User: What is the target?

Model: It is translation initiation factor IF-1, a small protein that helps bacterial ribosomes begin protein synthesis.

User: I have a nanobody to start from. Where does it sit?

Target sequence: MPKDDSIEVEGTVMEPLPNAMFRVVLDNGHKVLAHISGKMRMHFIRILPGDKVKVELSPYDLTRGRITYRAK

Starting nanobody: QVKLQQSGGGLVQPGGSLRLSCAASESFSSLNLMGWYRQAPGNQRELVATILSFGGTRYADSVKGRFTISRDNAKNTVYLQMNNLEPGDTAVYYCNLRVLESPFSQSDYWGQGTQVTVSS

Predicted complex (target, then binder):
Amino acid sequence: MPKDDSIEVEGTVMEPLPNAMFRVVLDNGHKVLAHISGKMRMHFIRILPGDKVKVELSPYDLTRGRITYRAK
Amino acid sequence: QVKLQQSGGGLVQPGGSLRLSCAASESFSSLNLMGWYRQAPGNQRELVATILSFGGTRYADSVKGRFTISRDNAKNTVYLQMNNLEPGDTAVYYCNLRVLESPFSQSDYWGQGTQVTVSS
């Protein structure tokens, strides 16, 4: 499955979940589960409730988004 | 169960335009993604364009600038406007709907396919 097929959306972190997952509310109100990206984990980026983030959604699997960017 | 009814397609000359439509038999308030895939003889099915229920889109590189995906949520319908068609666009086009049913599960639906043929 090509990674280039992902769709980038914006949202706000609601809460952390086990196993480096987060519940994110997208700007339109929908909720998704998302992991932080491996790059963000390698750089020890901490994600807190209220953080505005960018999330990549796969057209093949909507159950798992990927947080790739944290805004201030 | 949910059915995707496709319409549009046909034979067109190079440089021409077609508009594909795909209507879902039910509406969904959940996060969902509609899209178009295509498959030419001897090739794997490939993603052409996708659109989220709230408007985010993605296009294959081969169709950027020529194809536009849109949706009308009130009609549960997705459209693919195909402009400046080339012989390489010849394929069976399939509509797809993915619905996030719960945080951990999704449903996946496919249309019946419609032939698009671009030839002089």

Model: It covers the target's acidic Asp4 and Asp5, strand residues including Ile7, Val9, His30 and Leu57, and the loop from Ser58 to Thr63. Numbering is sequential along each chain, with no antibody scheme. All structures and binding effects here are computed predictions, not experimental findings.

User: Does the R58K variant lose affinity for the target?

Model: No, predicted affinity is preserved. In the binder's CDR2, Arg58 hydrogen-bonds to the backbone of target Asp4 and lies against Asp4, Asp5 and Ile7. Lysine does the same and adds Ser6, so either long, positive side chain seems to suit this acidic stretch. The starting design remains the parent sequence.

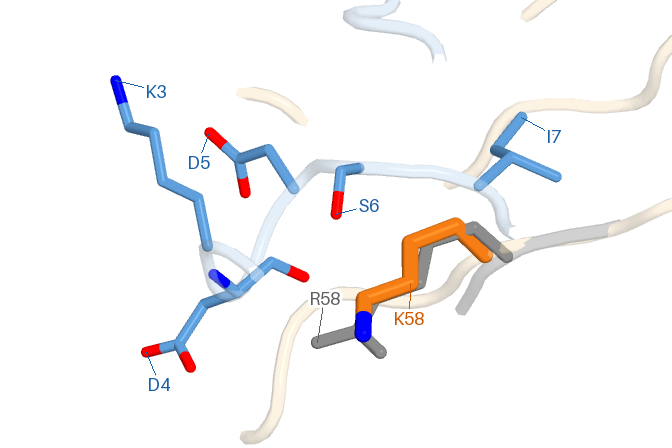
R58K beside target Asp4, Asp5, Ser6 and Ile7, with the old side chain gray, the new one orange and target residues blue, as in every close-up. Dashes in these pictures mark polar contacts in a single prediction; the text goes by what most predictions agree on, which may be fewer bonds.

User: Can I order L31E/G56A/P103V without worrying about losing binding?

Model: No, predicted binding drops sharply, and the variant has no reliable placement. In the parent sequence, CDR1 Leu31 rests on target His30, CDR2 Gly56 grazes target Ile7, and CDR3 Pro103 meets target Leu33. Putting a charge at a leucine contact may be costly, but the three replacements cannot be separated.

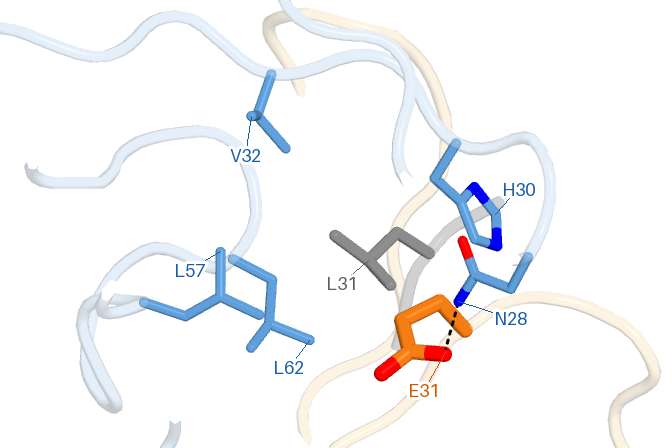
L31E near target His30, Val32 and Leu62.

User: Is T57G/R58G better, worse or the same as the parent sequence for binding?

Model: Better, by prediction. Binder position 57 only brushes target Ile7 before and after, while Gly58 gives up arginine's hold on target Asp4, Asp5 and Ile7. Binder Leu33 gains target Leu62, but binder Leu52 loses target Leu57. These contacts do not explain the improvement. Both glycines enter the parent sequence.

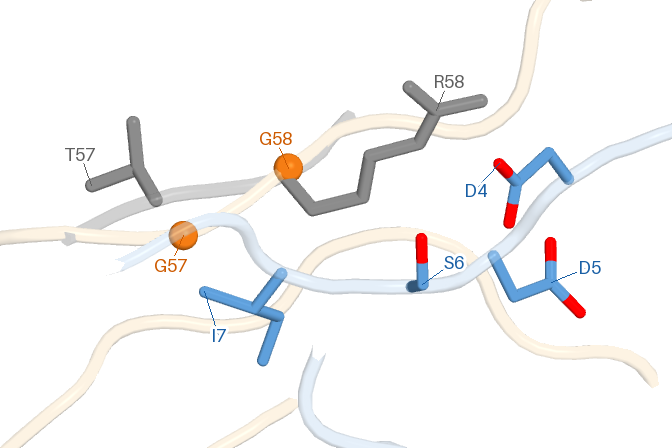
T57G/R58G beside target Asp4, Asp5, Ser6 and Ile7.

User: I'm tempted to drop T50Y/L52F/S53D from the panel. Would that mean missing a better binder?

Model: Yes, keep it; it is predicted to bind better. All three lie in CDR2. Thr50 hardly reaches target Ile7 and Pro59, whereas tyrosine packs against both and hydrogen-bonds to the Asp5 backbone. Phe52 extends leucine's contact with target Ile7 to Leu57 and Leu62. Asp53 turns serine's faint touch on target His30 into a hydrogen bond.

The rings plausibly cover this hydrophobic patch more fully, though no single replacement can take the credit here. All three are carried forward.

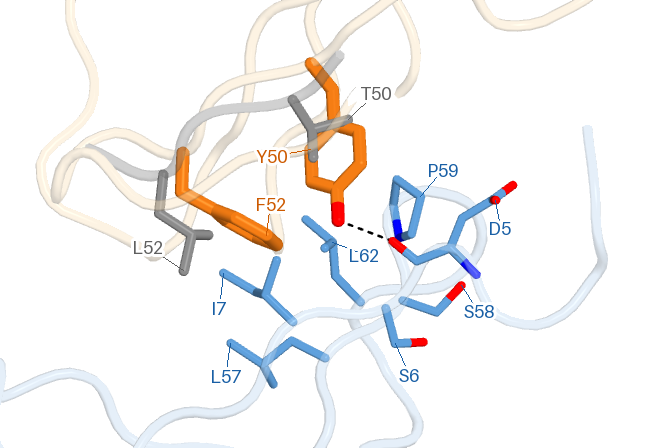
T50Y and L52F among target Asp5, Ile7, Leu57, Pro59 and Leu62.

User: Does L100Y cost affinity?

Model: Yes, the predicted loss is large, with no dependable pose remaining. CDR3 Leu100 sits against target Leu62 and Thr63, where a longer, rigid ring with a polar tip may not fit. Leucine stays.

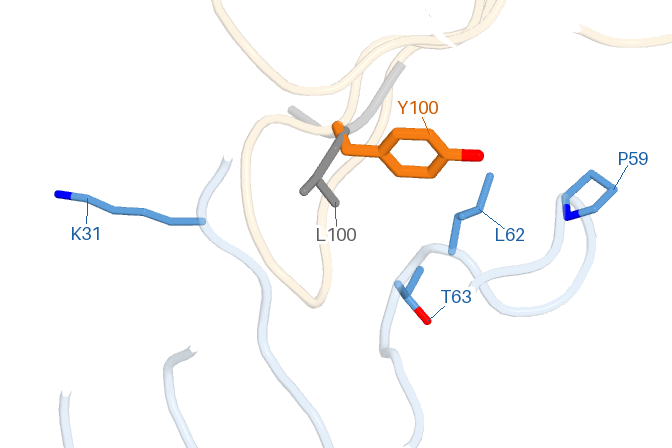
L100Y near target Leu62 and Thr63.

User: Can I order V99T/F104L without risking binding?

Model: Yes, predicted binding holds steady. In CDR3, threonine skims target Leu62 just as Val99 does, and leucine keeps the contact of Phe104 with target Leu33, suggesting that a ring is unnecessary there. The parent sequence is unchanged.

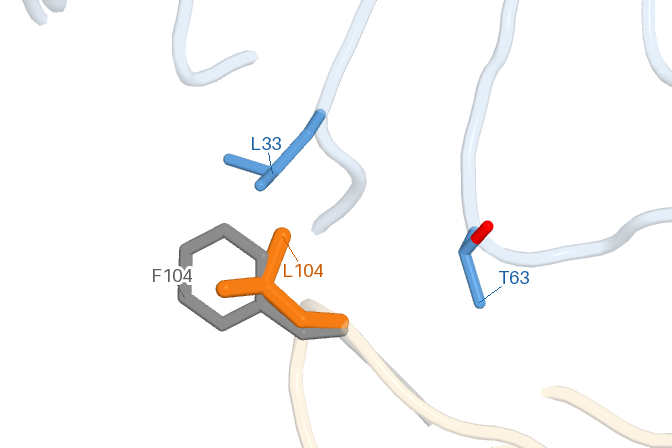
F104L beside target Leu33 and Thr63.

User: Can you tell me whether Y50K/F54T is better, worse or the same?

Model: Much worse in the prediction, which finds no convincing complex. Binder Tyr50 supplies a hydrogen bond and covers target Ile7 and Pro59, while CDR2 Phe54 spans target Ile7, Val9, Asn28 and Leu57. A charged lysine and a small threonine probably cannot replace that aromatic surface, though their shares of the loss are unknown. Both rings stay.

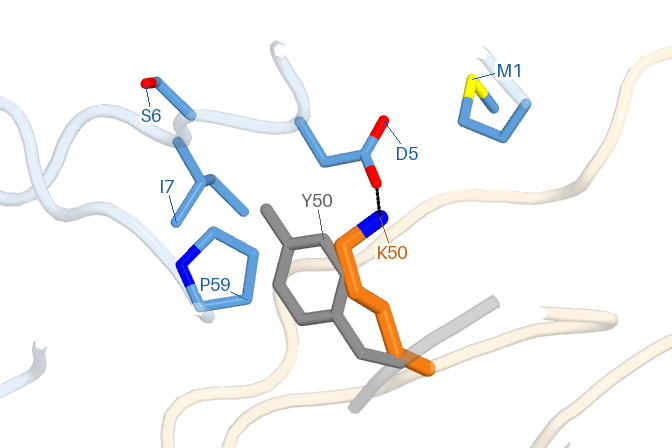
Y50K near target Asp5, Ile7 and Pro59.

User: Would dropping L31S/F54Y/V99P mean missing a better binder?

Model: No, drop it; predicted binding declines steeply, and the pose becomes uncertain. Serine shortens binder Leu31, which now touches target His30 and Leu62. Tyrosine adds a hydroxyl where binder Phe54 meets mostly hydrophobic residues, and proline at the peripheral position 99 could distort CDR3. Any of these might be responsible.

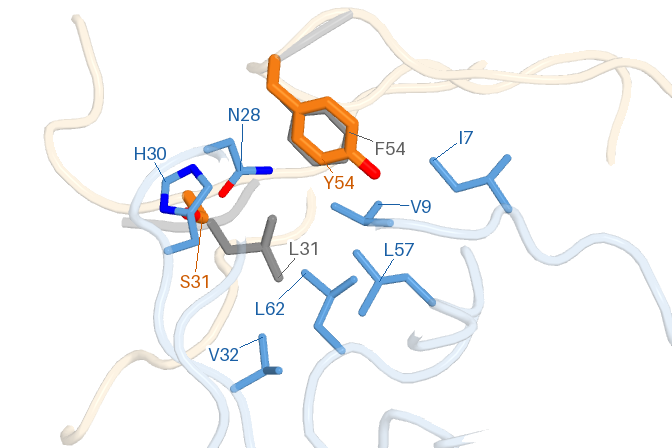
L31S and F54Y overlaid on the parent sequence's pose, near target Ile7, Val9, His30 and Leu62.

User: Does the F104T variant lose affinity?

Model: No, computed affinity is about the same. Binder Phe104 rests on target Leu33, while the smaller threonine only grazes Leu33 and Thr63. That packing therefore seems to contribute little. With nothing gained, the parent sequence keeps phenylalanine.

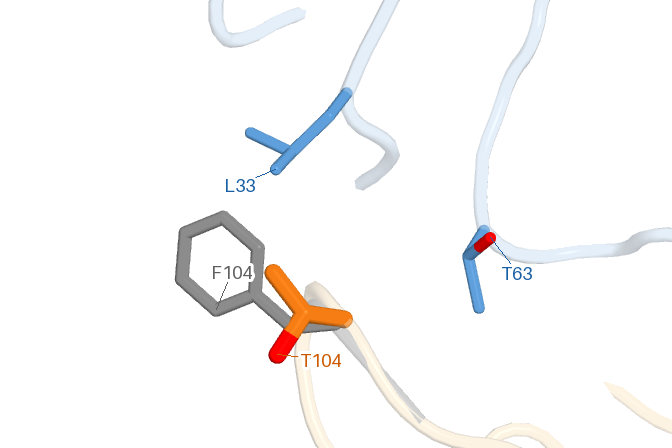
F104T beside target Leu33 and Thr63.

User: Is R98F safe to order as far as binding goes?

Model: No, binding is expected to fall heavily, and no trustworthy pose emerges. CDR3 Arg98 hydrogen-bonds to the backbone of target Pro59 and lies along Tyr60 and Leu62. Phenylalanine's side chain cannot donate that bond and has a different shape, which probably explains the loss. Arginine stays.

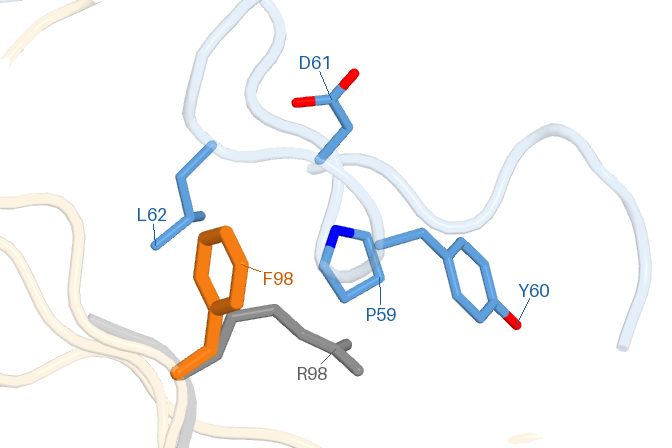
R98F overlaid on the parent sequence's pose, near target Pro59, Tyr60 and Leu62.

User: Is G58K better, worse or the same as the parent sequence?

Model: Better, according to the prediction. Binder Gly58 has no lasting contact, whereas lysine hydrogen-bonds to the backbones of target Asp4 and Ser6 and packs along Asp5, Ser6 and Ile7. Framework Leu47 also shifts from target Pro59 and Tyr60 to Asp5.

Lysine's reach and charge plausibly suit this acidic segment. Its earlier tie is against arginine, with different CDR2 neighbors, so the two results are compatible. Lys58 joins the parent sequence.

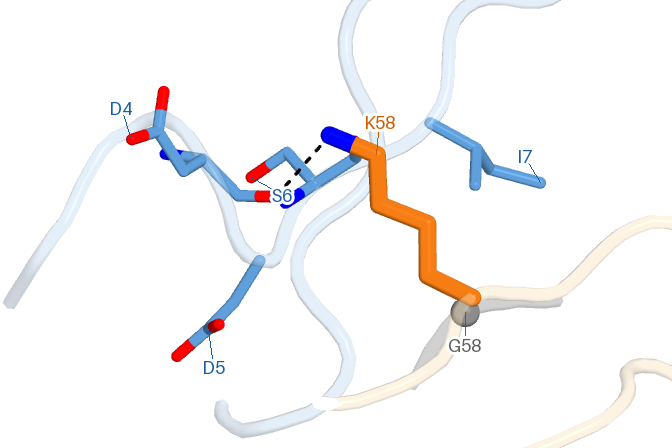
G58K beside target Asp4, Asp5, Ser6 and Ile7.

User: I'm tempted to drop Y50T. Would I miss an improvement?

Model: No, its predicted binding is far weaker. Binder Tyr50 hydrogen-bonds to the target's Asp5 backbone and packs against Asp5, Ile7 and Pro59; threonine just brushes Pro59. Binder Phe54 also loses target Ile7, and binder Lys58 loses its bond to target Asp4. New contacts, including a salt bridge from binder Lys64 to target Asp5, do not compensate.

This reversion isolates Tyr50 and suggests that it supports neighboring contacts as well as its own, so it stays.

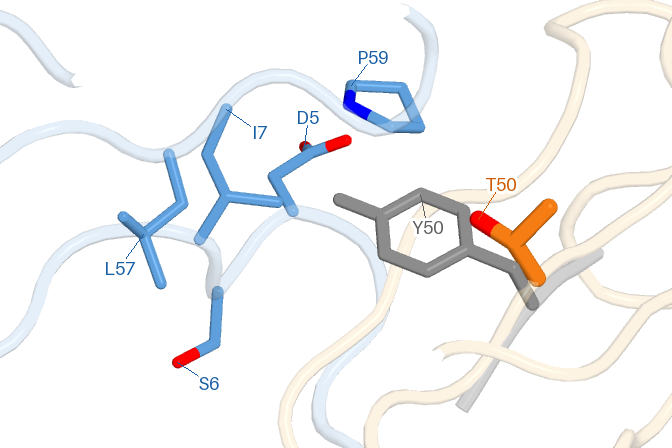
Y50T near target Asp5, Ile7 and Pro59.

User: Does L33V/S107A lose affinity for the target?

Model: No, modelled affinity is maintained. In CDR1, valine keeps the contact of binder Leu33 with target Pro59 and adds Leu62, which binder Arg98 stops touching. CDR3 position 107 makes no persistent contact as serine or alanine. One aliphatic side chain apparently substitutes for another, and neither replacement is adopted.

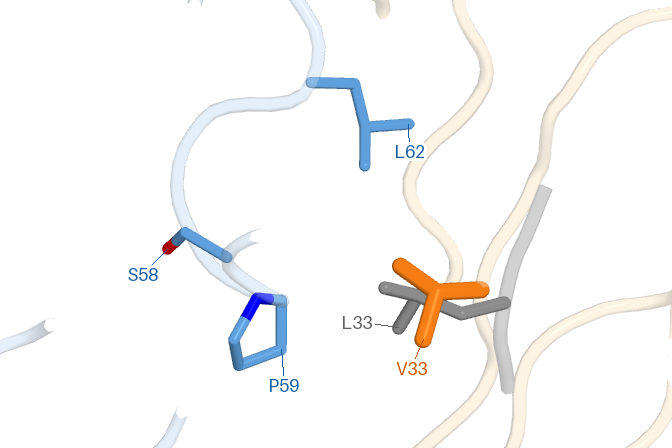
L33V beside target Ser58, Pro59 and Leu62.

User: Can I order F52D/R98P/S105V without worrying about binding?

Model: No, a large drop is predicted, with no well-defined pose. Aspartate puts a charge where binder Phe52 meets target Ile7, Leu57 and Leu62, and proline removes the side chain that bonds to the target's Pro59 backbone. CDR3 Ser105 only skims target Thr63. The first two replacements are the likelier causes, but they are not tested apart.

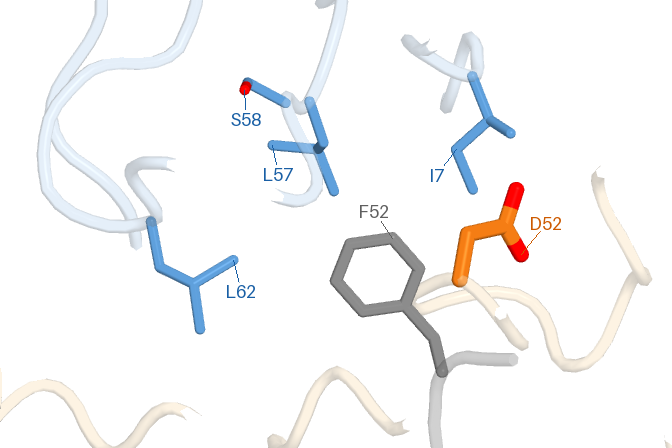
F52D overlaid on the parent sequence's pose, near target Ile7, Leu57 and Leu62.

User: How does L31R/R98F/L100F compare: better, worse or the same?

Model: Far worse, as modelled, and the nanobody docks differently. Binder residue 31 moves from target His30 and Leu62 to Met14 and Glu15. Residue 98 leaves the target's Pro59 loop for Lys31, and residue 100 trades target Leu62 and Thr63 for Met14, Arg23 and Lys31. R98F is damaging alone, so it may be enough to explain the loss.

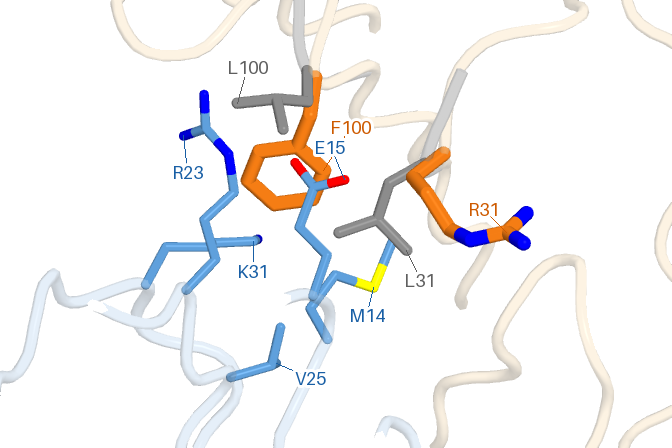
L31R and L100F near target Met14, Glu15, Arg23 and Lys31, with the parent binder overlaid on the variant's pose.

User: If I drop F52Y/F54V/R98E, do I miss a better binder?

Model: No, computed binding declines greatly, leaving no credible placement. Tyr52 brings a hydroxyl toward target Ile7, Leu57 and Leu62, Val54 removes the neighboring ring, and Glu98 reverses the charge facing the target's Pro59 backbone. Each could hurt, so this does not establish how tyrosine alone fares at 52.

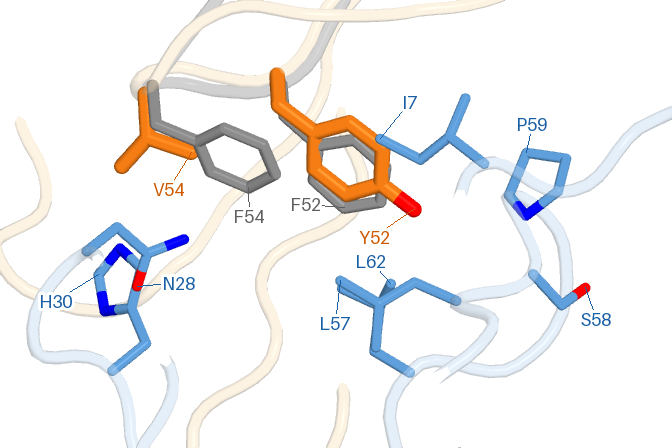
F52Y and F54V overlaid on the parent sequence's pose, near target Ile7, Asn28, Leu57 and Leu62.

User: Does the P103E/S107A variant lose affinity?

Model: No, predicted affinity is about level. Glutamate keeps the contact of binder Pro103 with target Leu33 and adds a salt bridge to target Arg23, while binder position 107 still makes no steady contact. The bridge may repay little more than the cost of stripping water from its charges. The parent sequence stands.

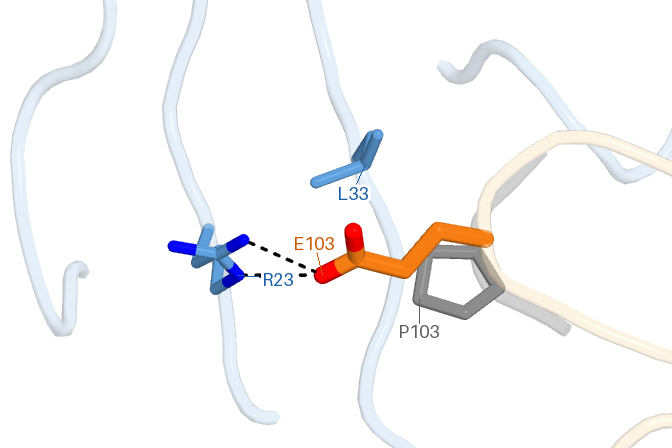
P103E beside target Arg23 and Leu33.

User: Can I order D53P/R98T and expect to keep binding?

Model: No, predicted binding falls a long way, and no pose is reliable. Proline cannot make the hydrogen bond from binder Asp53 to target His30, and threonine is probably too short to reach the target's Pro59 backbone as binder Arg98 does. Either loss could matter, and neither replacement is kept.

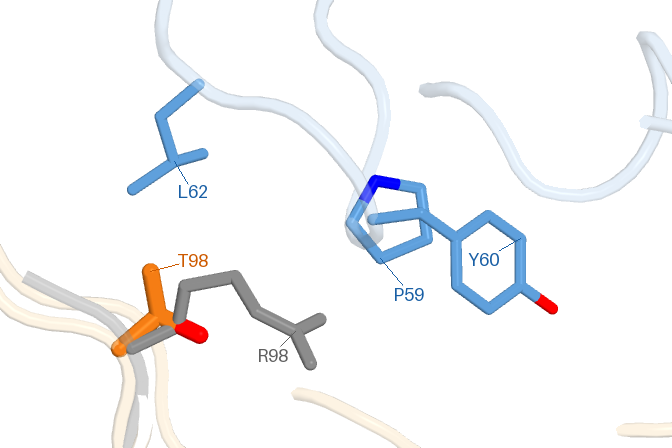
R98T overlaid on the parent sequence's pose, near target Pro59, Tyr60 and Leu62.

User: Which design is best overall?

Model: It is T50Y/L52F/S53D/T57G/R58K relative to the start, with far better predicted binding and a confidently modelled interface.

Final nanobody: QVKLQQSGGGLVQPGGSLRLSCAASESFSSLNLMGWYRQAPGNQRELVAYIFDFGGGKYADSVKGRFTISRDNAKNTVYLQMNNLEPGDTAVYYCNLRVLESPFSQSDYWGQGTQVTVSS

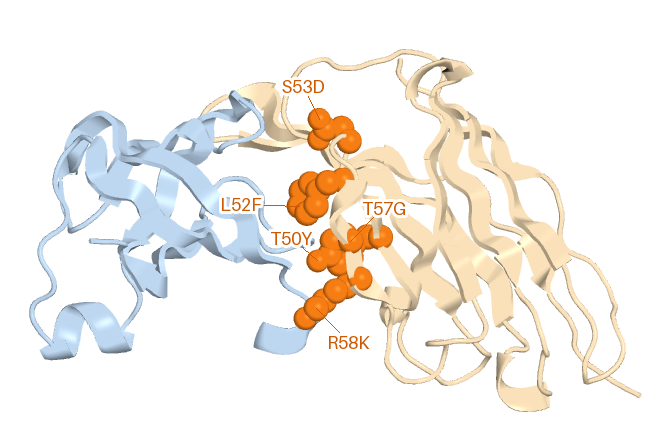
The whole final complex, with the target pale blue, the binder pale orange and side chains that differ from the start as orange spheres.

User: What does this target want from a binder?

Model: The predictions favor aromatic CDR2 residues over the target's Ile7, Val9, Leu57, Pro59 and Leu62. Binder Tyr50, which also bonds to the target's Asp5 backbone, has the clearest support; Phe52 and Phe54 are judged only in combinations. Around them, the favored binder has Lys58 along target Asp4 to Ile7, with Asp53 and Leu31 at target His30, though those last two are never varied alone. In CDR3, it keeps Arg98 for the target's Pro59 backbone and Leu100 against target Leu62 and Thr63.

Binder positions 33, 103, 104 and 107 accept some replacements without predicted gain. The predictions argue against shrinking Tyr50, exchanging Arg98 or putting tyrosine at 100 and, less certainly, against small or charged side chains at 31, 52 and 54.